# A nanobody against a NIPSNAP family protein: design review

The target is a NIPSNAP family protein from Gluconacetobacter; the chain used here may be one domain of it. The binder is a nanobody of 126 residues, and both chains are numbered sequentially.

Target sequence: MISEERKYRLVPGSMAEFISLYKAEGYPIISRYATLVGCWTHESGVLNTISFIWSYDSFVERDRQRQLLAANPQWQDFNRKIIGFITFQESIFLKSISLS

Starting nanobody: QVQLQESGGGLVAAGGSLRLSCAASGNTDLILVMGWYRQAPGKERELVASIYIRGNTEYADSVKGRFTISRDNAKNTVYLAMASLKPEDTAVYYCAAPDIDSPSGNLLDGTDNHYWGQGTQVTVSS

Modelled complex:
């Protein structure tokens, strides 16, 4: 199992609209391809920033699911609506560890 | 579905200047960011500069103050103006673009960029 944190820095003042679009349109689509671990707005540090953490069974499965997602026309339409909000984007892969 | 075409490489004396161009064609409306990467012989490919559709830029520390990335959104073209060139800038320069879902902060050699140009050689003579 792998996790991916996707961090988006947005145009100031656009967070509420970005979340509204993601909640109404983006999440119902992407949730068919990936499992959401969590979603957070950053309350300190670099402002206007939101992070999503997604999980997949493996890197191979992530690549397969992301290719299918990218080919989905509704996902492409959603991205056309949000692409103008994004000023910076970063993806970080995370491996689970057990503390118990 | 996206093709990237570099131009503008060549041989230049140390202290000289070059301007690279990268024209994007095809389904370019989902490209959030475009950038320049370089690979010197025996080294890993490294990010040189990137520019978002909103104009935000990032530069490698080694080129700050000498290189300038710019973008003409109407032409889907990105430029890299290189000044004060040094022999250590000698490399193959690649244009690259991830789609909106691809960019990564990890150190894998360009695995996060979905589209790549074929590269243009820049050689800086001492």
């Amino acid at each position: 199992m792998i996790s991916e944190e996707r961090k988006y820095r947005l145009v100031p003042g656009s967070m509420a609209e970005f979340i509204s679009l993601y909640k109404a349109e983006g999440y119902p689509i992407i949730s068919r391809y990936a499992t959401l671990v969590g979603c957070w707005t950053h309350e300190s540090g670099v402002l206007n920033t939101i992070s999503f953490i997604w999980s997949y069974d493996s890197f191979v499965e992530r690549d397969r699911q992301r290719q299918l997602l990218a080919a989905n026309p509704q996902w492409q339409d959603f991205n056309r609506k949000i692409i103008g909000f994004i000023t910076f984007q970063e993806s970080i892969f995370l491996k689970s560890i057990s503390l118990s | 579905q996206v093709q990237l075409q570099e131009s503008g490489g060549g041989l230049v004396a140390a202290g000289g200047s070059l301007r690279l161009s990268c024209a994007a064609s095809g389904n370019t409306d989902l490209i959030l960011v475009m950038g320049w990467y370089r690979q010197a012989p025996g080294k890993e490919r490294e990010l040189v500069a990137s520019i978002y559709i909103r104009g935000n830029t990032e530069y490698a520390d080694s080129v700050k103050g000498r290189f300038t990335i710019s973008r003409d959104n109407a032409k889907n073209t990105v430029y890299l103006a290189m000044a004060s060139l040094k022999p250590e800038d000698t490399a193959v320069y690649y244009c690259a673009a991830p789609d909106i879902d691809s960019p990564s902060g990890n150190l894998l050699d360009g695995t996060d960029n979905h589209y790549w140009g074929q590269g243009t050689q820049v050689t800086v003579s001492s």

The site on the target combines a helical face with the edge of a strand. The helical part offers arginines (Arg62, Arg66, Arg80), polar residues (Gln67, Gln76, Asn79) and the greasy Ile82 and Ile83. The strands contribute Glu4, Arg6 and the run from Thr87 to Phe93, with Ile86 in the loop just before it.

In the starting design, all three binder loops take part. In the first, Asp29 forms a salt bridge with target Arg80, while Leu30 and Leu32 cover the helix and Ile86. In the second, Tyr52, Ile53, Arg54 and Asn56 line up near target Val11, Ile83 and Thr87 to Gln89. In the third, Ile100 and Asp101 reach Arg6, Arg66 and Trp75. Structures and outcomes alike come from a prediction model's confidence in the interface, not from any lab measurement.

Each design below is built on the template, meaning the best design at that point.

## 1. Positions 52 and 107

This design puts phenylalanine in place of Tyr52 and phenylalanine in place of Leu107. It ranks far worse, and the template stays as it is. In the template, Tyr52, in the second loop, lies against target Thr87 and Phe88, and its side chain hydrogen-bonds to the backbone of Gln89. Leu107, in the third loop, has no steady contact. The model finds no dependable placement for the variant. Phenylalanine lacks the hydroxyl that tyrosine uses for hydrogen bonding, which may contribute, but the pair cannot be separated.

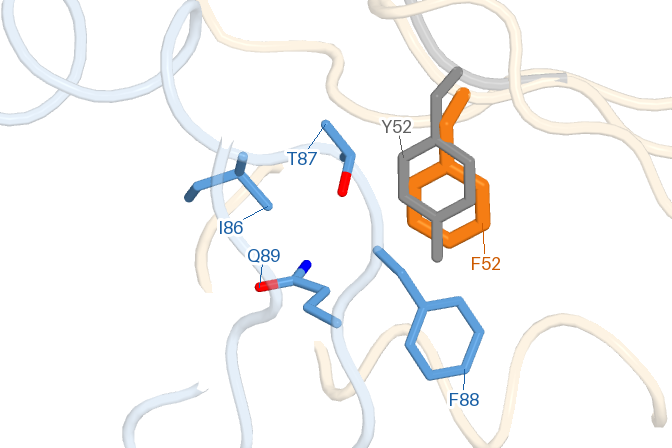
Phenylalanine in place of binder Tyr52, near target Ile86, Thr87, Phe88 and Gln89; the old side chain is gray, the new one orange and the target's residues blue. Here and below, any dashes link polar atoms that lie close in one sampled model; the text follows the consensus of the predictions, so the two can differ.

## 2. Positions 52, 100 and 104

Here methionine replaces Tyr52, arginine replaces Ile100 and aspartate replaces Ser104. The modelled interaction gets much weaker, so none of the three is kept. In the template, Ile100 sits against target Asn79 and Ile83, and its backbone bonds to Arg6 and Gln89. Ser104 makes only slight contact with Ser91. No trustworthy pose exists for the variant. A likely burden is the arginine, which brings positive charge to a greasy position close to the target's own Arg6.

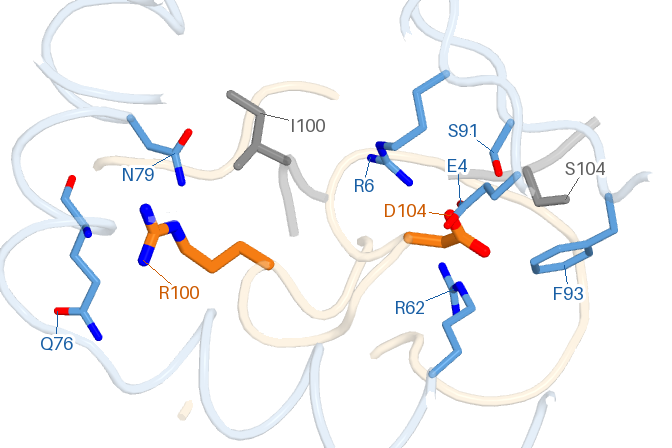
Arginine in place of binder Ile100 and aspartate in place of Ser104, laid onto the earlier pose, near target Glu4, Arg6, Arg62, Gln76, Asn79, Ser91 and Phe93.

## 3. Positions 29 and 54

Glutamine takes the place of Asp29 and threonine the place of Arg54. Together they are predicted to be highly damaging, and the template is unchanged. Asp29 is the first loop's charged anchor, in contact with target Arg80 and joined to it by a salt bridge. Arg54, in the second loop, rests against Val11. The variant's docking is too uncertain to read. Glutamine is neutral and cannot keep the salt bridge, a probable part of the loss; the share owed to threonine is unknown.

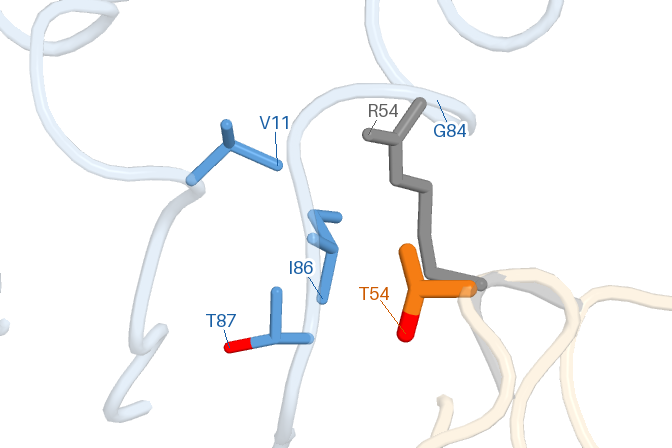
Threonine in place of binder Arg54, laid onto the earlier pose, near target Val11, Gly84, Ile86 and Thr87.

## 4. Positions 105 and 106

Alanine replaces Gly105 and histidine replaces Asn106, both in the third loop. Predicted binding is stronger, and this design becomes the template. The new side chains do not explain it directly: Gly105 loses a slight contact with target Ser91, and position 106 has no steady contact before or after. The visible gain is nearby, where binder Asp112 now forms a salt bridge with target Arg62. The pair may help the loop settle, but the contacts do not prove it.

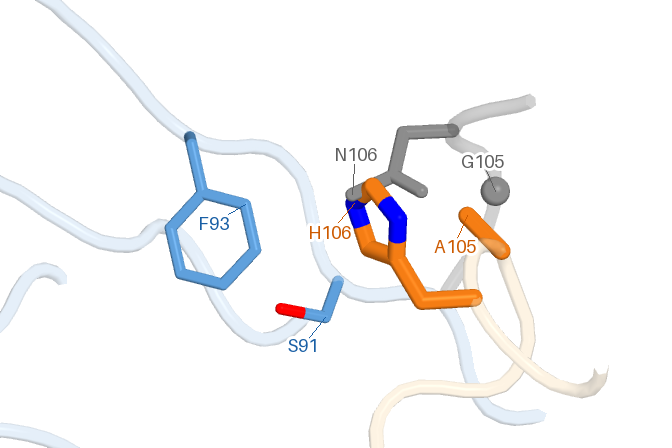
Histidine in place of binder Asn106 and alanine in place of Gly105, with the old binder laid onto the new pose, near target Ser91 and Phe93.

## 5. Positions 54 and 103

Glutamine stands in for Arg54 and aspartate for Pro103. This design ranks far worse and is set aside. In the current template, Arg54 touches target Val11 and its side chain hydrogen-bonds to the backbone of Gly84. Pro103, in the third loop, lightly touches Glu4, Arg6, Arg62 and Ser91. The model gives no reliable pose for the variant. Glutamine is shorter than arginine and may not reach as well, though the aspartate could equally be responsible.

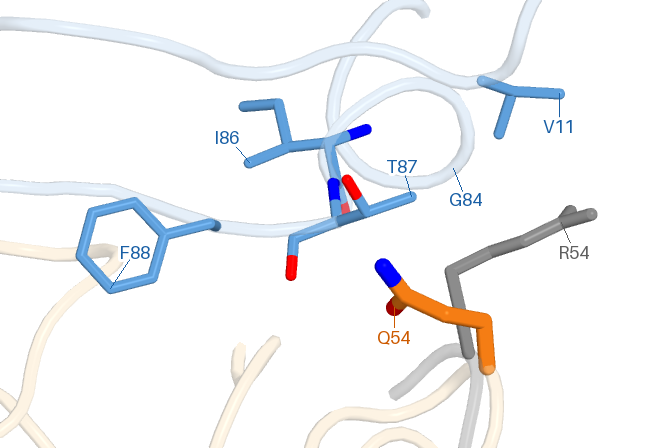
Glutamine in place of binder Arg54, laid onto the earlier pose, near target Val11, Gly84, Ile86, Thr87 and Phe88.

## 6. Positions 52 and 104

Threonine replaces Tyr52 and leucine replaces Ser104. The predicted interaction is much weaker, leaving the template in place. Tyr52 covers target Thr87 and Phe88, whereas Ser104 only grazes Gln89, Glu90 and Ser91. The variant has no interface that can be read with confidence. Threonine is small and has no ring to lay against Phe88, a plausible cost, but leucine's effect at 104 is not isolated.

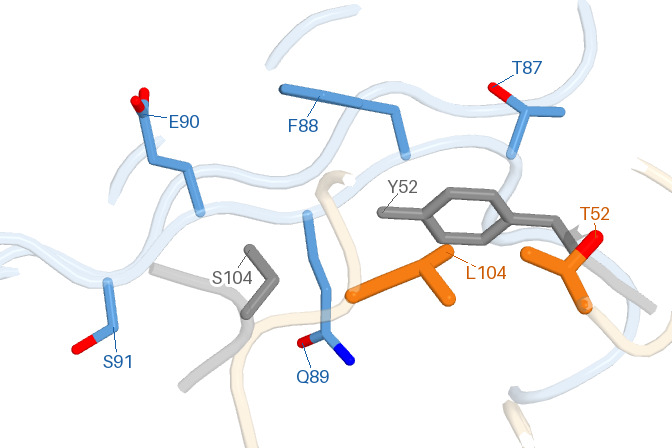
Leucine in place of binder Ser104 and threonine in place of Tyr52, near target Thr87, Phe88, Gln89, Glu90 and Ser91.

## 7. Positions 29 and 103

Leucine goes in at Asp29 and glutamate at Pro103. The pair is predicted to be severely damaging and is not carried forward. Asp29 holds its salt bridge with target Arg80 in the template, and Pro103 keeps its light contact with Glu4, Arg6, Arg62 and Ser91. The variant's position on the target cannot be trusted. Leucine has no charge to offer Arg80, which probably matters; what glutamate does on its own stays open.

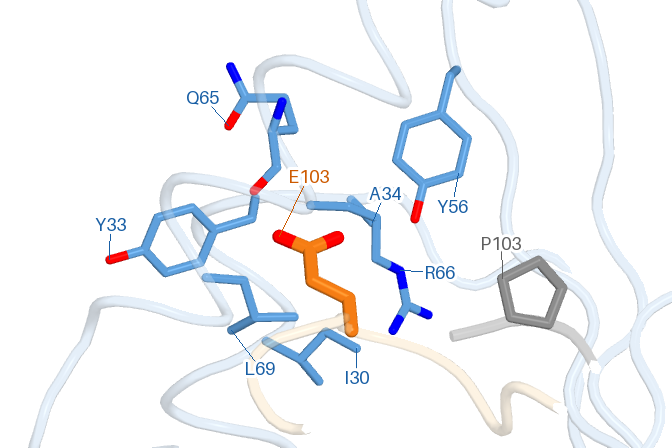
Glutamate in place of binder Pro103, laid onto the earlier pose, with target Ile30, Tyr33, Ala34, Tyr56, Gln65, Arg66 and Leu69 drawn.

## 8. Positions 52 and 56

Arginine replaces Tyr52 and leucine replaces Asn56, both in the second loop. The design falls far behind the template, which stands. Before the change, Tyr52 lies on target Thr87 and Phe88, and the Asn56 side chain hydrogen-bonds to the backbone of Thr87. Afterward no convincing pose remains. Leucine's side chain cannot hydrogen-bond, so that link must go, and this may add to the loss of tyrosine's ring.

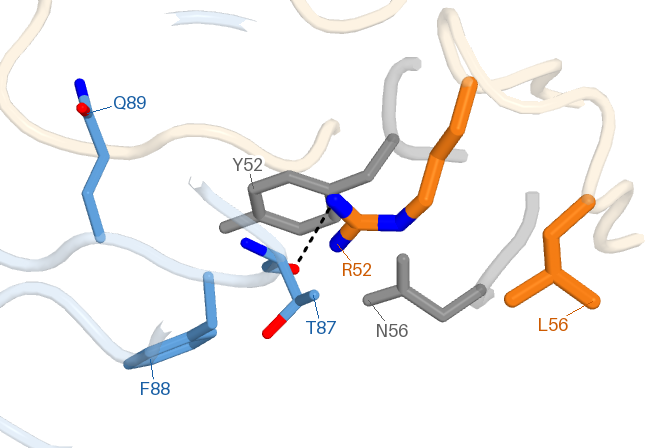
Arginine in place of binder Tyr52 and leucine in place of Asn56, near target Thr87, Phe88 and Gln89.

## 9. Positions 30, 32 and 103

Histidine replaces Leu30, isoleucine replaces Leu32 and alanine replaces Pro103. This combination ranks far worse, and the template does not change. Leu30 spreads over target Gln76, Asn79 and Arg80; Leu32 sits among Ile83, Ile86 and Gln89. Pro103 has only light contact. The model does not settle on a placement. Histidine is more polar than leucine and may suit this surface less well, but isoleucine and alanine are confounded with it.

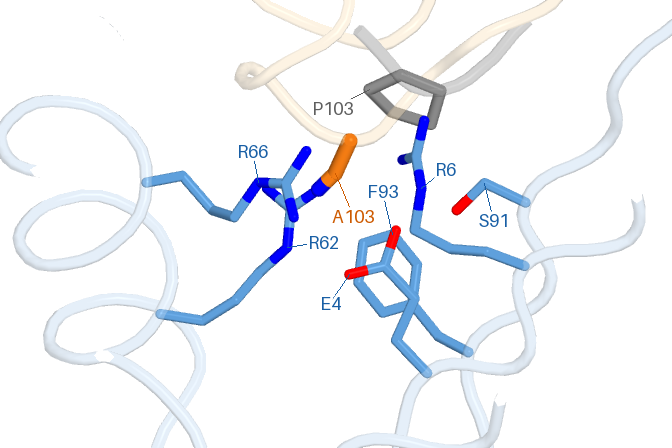
Alanine in place of binder Pro103, near target Glu4, Arg6, Arg62, Arg66, Ser91 and Phe93.

## 10. Positions 107 and 109

Phenylalanine replaces Leu107 and tyrosine replaces Asp109, both in the third loop. The design ranks better and becomes the template. Position 107 still has no steady target contact, while Tyr109 gains a slight one with target Phe93. Elsewhere, binder Asn56 now touches Thr87, but Arg54 loses its hydrogen bond to the backbone of Gly84. An aromatic ring is a natural companion for Phe93, so tyrosine may help, although so small a contact hardly explains the whole result.

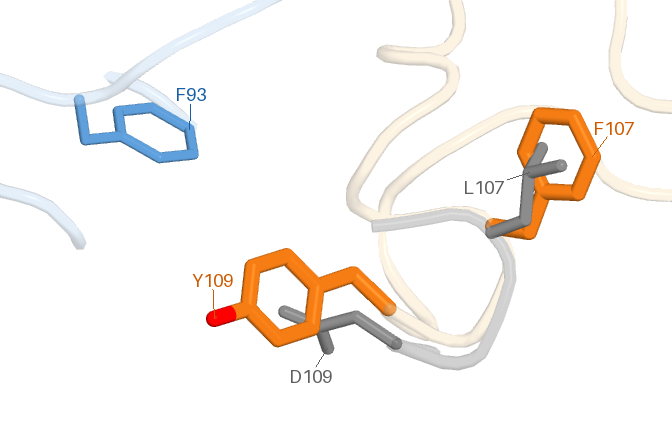
Tyrosine in place of binder Asp109 and phenylalanine in place of Leu107, near target Phe93.

## 11. Positions 30 and 111

Serine takes over from Leu30 and histidine from Thr111. Predicted binding is much weaker, so neither replacement is retained. Leu30 lies over target Gln76, Asn79 and Arg80, while Thr111, in the third loop, has a faint contact with Asp63 and Gln67. The variant yields no usable pose. Serine is small and polar, and likely gives up most of leucine's greasy contact; the histidine's part is unresolved.

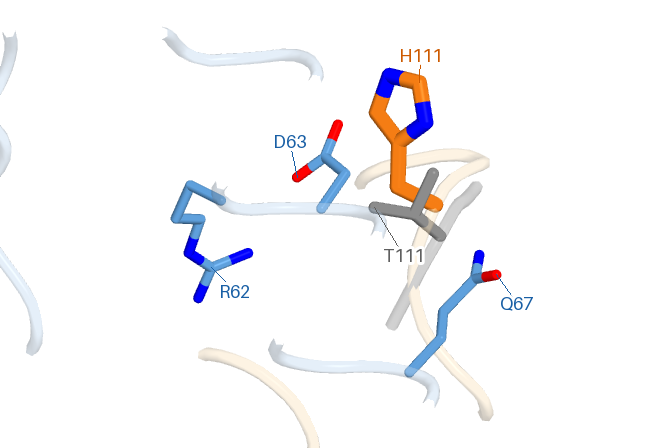
Histidine in place of binder Thr111, laid onto the earlier pose, near target Arg62, Asp63 and Gln67.

## 12. Positions 52 and 106

Phenylalanine replaces Tyr52, and asparagine replaces His106. This design is predicted to be far worse, and the template holds. Here the contacts can be read. Tyr52 starts out touching target Thr87 and Phe88 and hydrogen-bonding to the backbone of Gln89; Phe52 keeps only Phe88. Asn56 also loses its contact with Thr87. Position 106 has no steady contact either way. The missing hydroxyl accounts for the lost hydrogen bond, but not clearly for so large a drop.

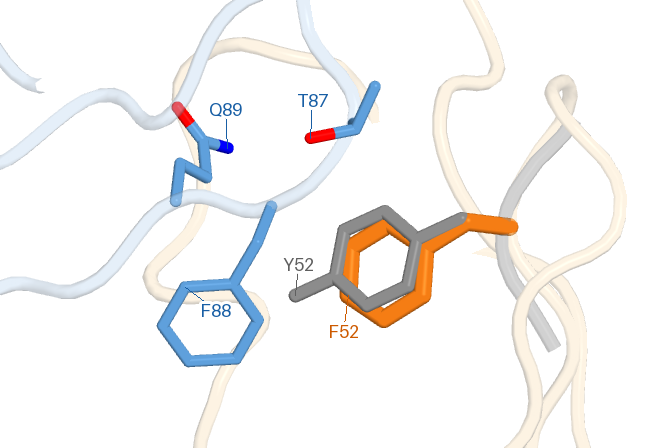
Phenylalanine in place of binder Tyr52, near target Thr87, Phe88 and Gln89.

## 13. Positions 98 and 113

Isoleucine replaces Pro98 and tyrosine replaces Asn113, at either end of the third loop. The modelled interaction gets stronger, and the design becomes the template. Isoleucine 98 makes no steady contact, like the proline before it. Position 113 trades a slight touch on target Ala70 for one on Gln67. The clearer gains lie elsewhere: Arg54 regains its hydrogen bond to the backbone of Gly84, and Asp101 adds one to Asn79. How the two replacements bring this about is not evident.

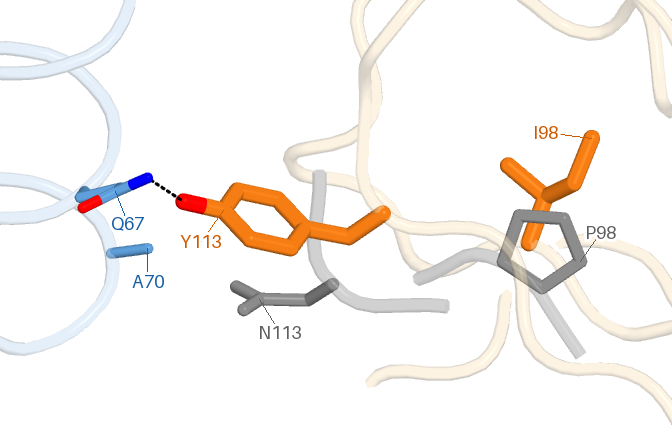
Tyrosine in place of binder Asn113 and isoleucine in place of Pro98, near target Gln67 and Ala70.

## 14. Positions 52, 53 and 102

Phenylalanine replaces Tyr52, leucine replaces Ile53 and glycine replaces Ser102. The design ranks better and is the new template. Phe52 gives up tyrosine's hydrogen bond but lies against target Thr87, Phe88 and Gln89. Leu53 keeps its predecessor's contact with Ile83. Gly102 retains its backbone bond to Arg6 and loses the one to Gln89, as does Ile100. In exchange, Asp101 gains a backbone bond to Arg6 and contact with Trp75, and Ser104 meets Glu90. Glycine's flexibility may allow this rearrangement, but no single replacement can be credited.

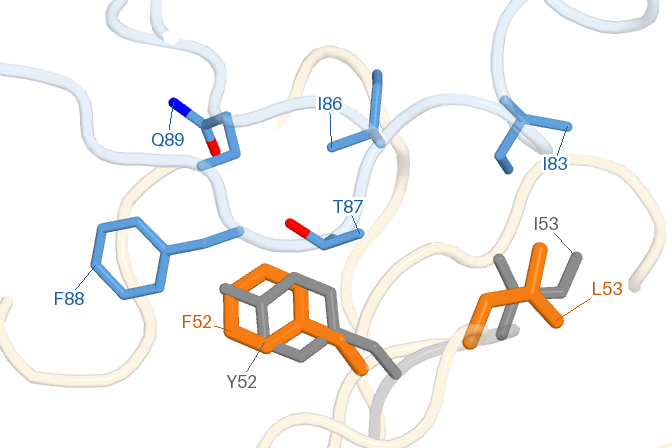
Phenylalanine in place of binder Tyr52 and leucine in place of Ile53, near target Ile83, Ile86, Thr87, Phe88 and Gln89.

## 15. Positions 101 and 109

Asparagine replaces Asp101 and glycine replaces Tyr109. The design ranks worse, and the template is kept. Asp101 begins with a salt bridge to target Arg66 and hydrogen bonds to Trp75 and Asn79. Neutral asparagine keeps those hydrogen bonds but not the salt bridge. Tyr109 hydrogen-bonds to Glu4 and Arg62 and rests on Phe93; glycine, with no side chain, loses all of it. Ser104 and His106 also let go of Glu90. New backbone bonds from Ile100 and Gly102 to Gln89 do not appear to compensate.

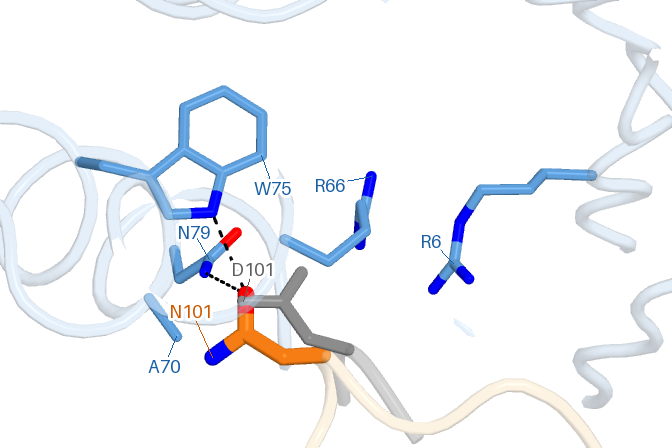
Asparagine in place of binder Asp101, near target Arg6, Arg66, Ala70, Trp75 and Asn79.

## 16. Positions 30, 32 and 52

Aspartate replaces Leu30, tyrosine replaces Leu32 and leucine replaces Phe52. Predicted binding drops sharply, and the template remains. All three old side chains are in firm contact: Leu30 with target Gln76, Asn79 and Arg80, Leu32 with Ile83, Ile86 and Gln89, and Phe52 with Thr87, Phe88 and Gln89. No dependable pose survives. Losing greasy surface at 30 and an aromatic ring at 52 may both count, but the design cannot divide the blame.

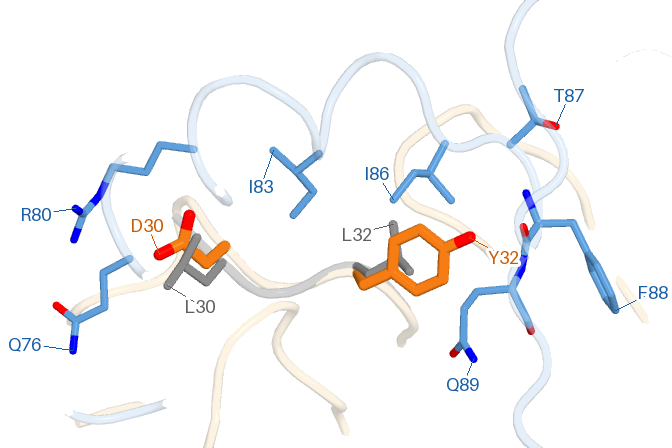
Tyrosine in place of binder Leu32 and aspartate in place of Leu30, laid onto the earlier pose, near target Gln76, Arg80, Ile83, Ile86, Thr87, Phe88 and Gln89.

## 17. Positions 30 and 113

Isoleucine replaces Leu30 and isoleucine replaces Tyr113. The pair ranks far worse and goes no further. Isoleucine 30 is as greasy as leucine, yet keeps only faint contact with target Arg80 and Ile83. Tyr113 hydrogen-bonds to the backbones of Arg66 and Gln67 and rests on Arg66 and Ala70; isoleucine, unable to hydrogen-bond through its side chain, touches only Gln67. His106 loses Glu90 too. A salt bridge gained between Asp112 and Arg62 does not seem to make up for this.

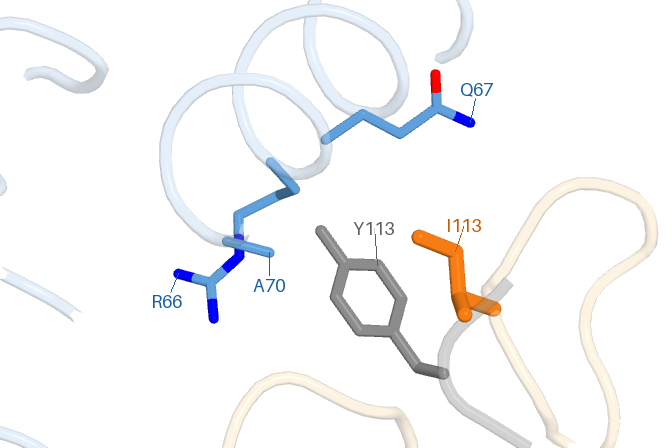
Isoleucine in place of binder Tyr113, near target Arg66, Gln67 and Ala70.

## 18. Positions 102 and 113

Arginine replaces Gly102 and tryptophan replaces Tyr113. The design ranks worse, and the template stands. Gly102 starts with a backbone hydrogen bond to target Arg6; Arg102 merely brushes that residue, and two positive charges so close may repel. Tryptophan 113 has no steady contact, so tyrosine's bonds to the backbones of Arg66 and Gln67 vanish. Ser104, Tyr109 and Asp112 each lose a contact as well, while Asp101 gains one with Ala70.

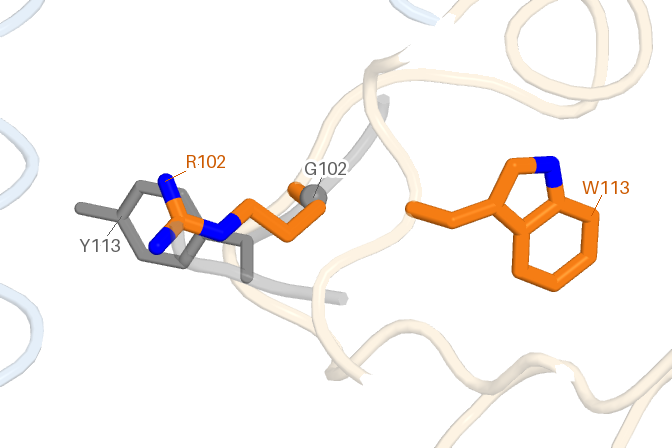
Tryptophan in place of binder Tyr113 and arginine in place of Gly102, with the old binder laid onto the new pose; no target residue is close enough to be drawn.

## The best design

The best design overall is the one from section 14, which ranks far better than the starting nanobody. It carries nine replacements: Phe52, Leu53, Ile98, Gly102, Ala105, His106, Phe107, Tyr109 and Tyr113.

Final nanobody: QVQLQESGGGLVAAGGSLRLSCAASGNTDLILVMGWYRQAPGKERELVASIFLRGNTEYADSVKGRFTISRDNAKNTVYLAMASLKPEDTAVYYCAAIDIDGPSAHFLYGTDYHYWGQGTQVTVSS

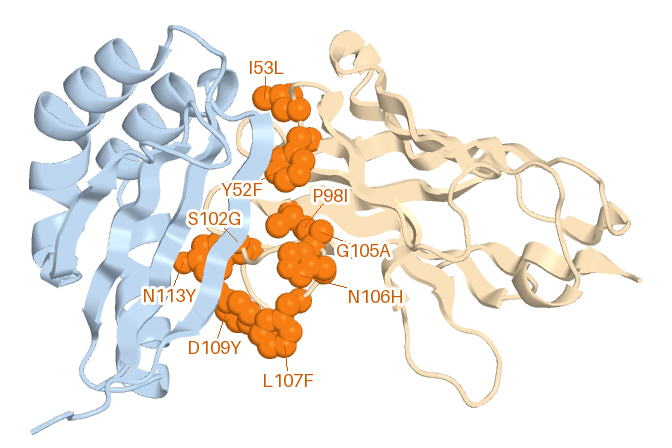
The whole final complex, with the target pale blue, the binder pale orange and the side chains that differ from the start shown as orange spheres.

## What this target wants from a binder

Every design changes at least two positions, so these lessons are what the predictions favor, not proven single effects.

The first loop is best left alone. The predictions favor an acid at 29 to pair with target Arg80, and leucine at 30 and 32 against the helix and Ile86. Every design that changes any of these ranks far worse, even with isoleucine at 30.

In the second loop, position 52 favors an aromatic ring over Thr87 and Phe88. Methionine, threonine, arginine and leucine all appear in poor designs. Phenylalanine fares badly in two combinations and well in one, so its company matters. Leucine is acceptable at 53 in that same successful combination. Keeping Arg54 and Asn56 is the safer course.

In the third loop, the predictions favor a greasy residue at 100, aspartate at 101 facing Arg66, and glycine at 102 beside Arg6. Tyrosine at 109 and 113 serves well, reaching Glu4, Arg62 and Phe93 from the first position and Arg66, Gln67 and Ala70 from the second. Proline at 103 is worth keeping, since aspartate, glutamate and alanine all occur in designs that rank far worse, though always beside other suspect changes.

What to avoid is added positive charge near Arg6, loss of the acids that meet Arg80 and Arg66, and small or polar substitutes for the leucines of the first loop. The changes at 98, 105, 106 and 107 belong to better-ranked designs, but their contacts do not show why; keep them together until each has been tried alone.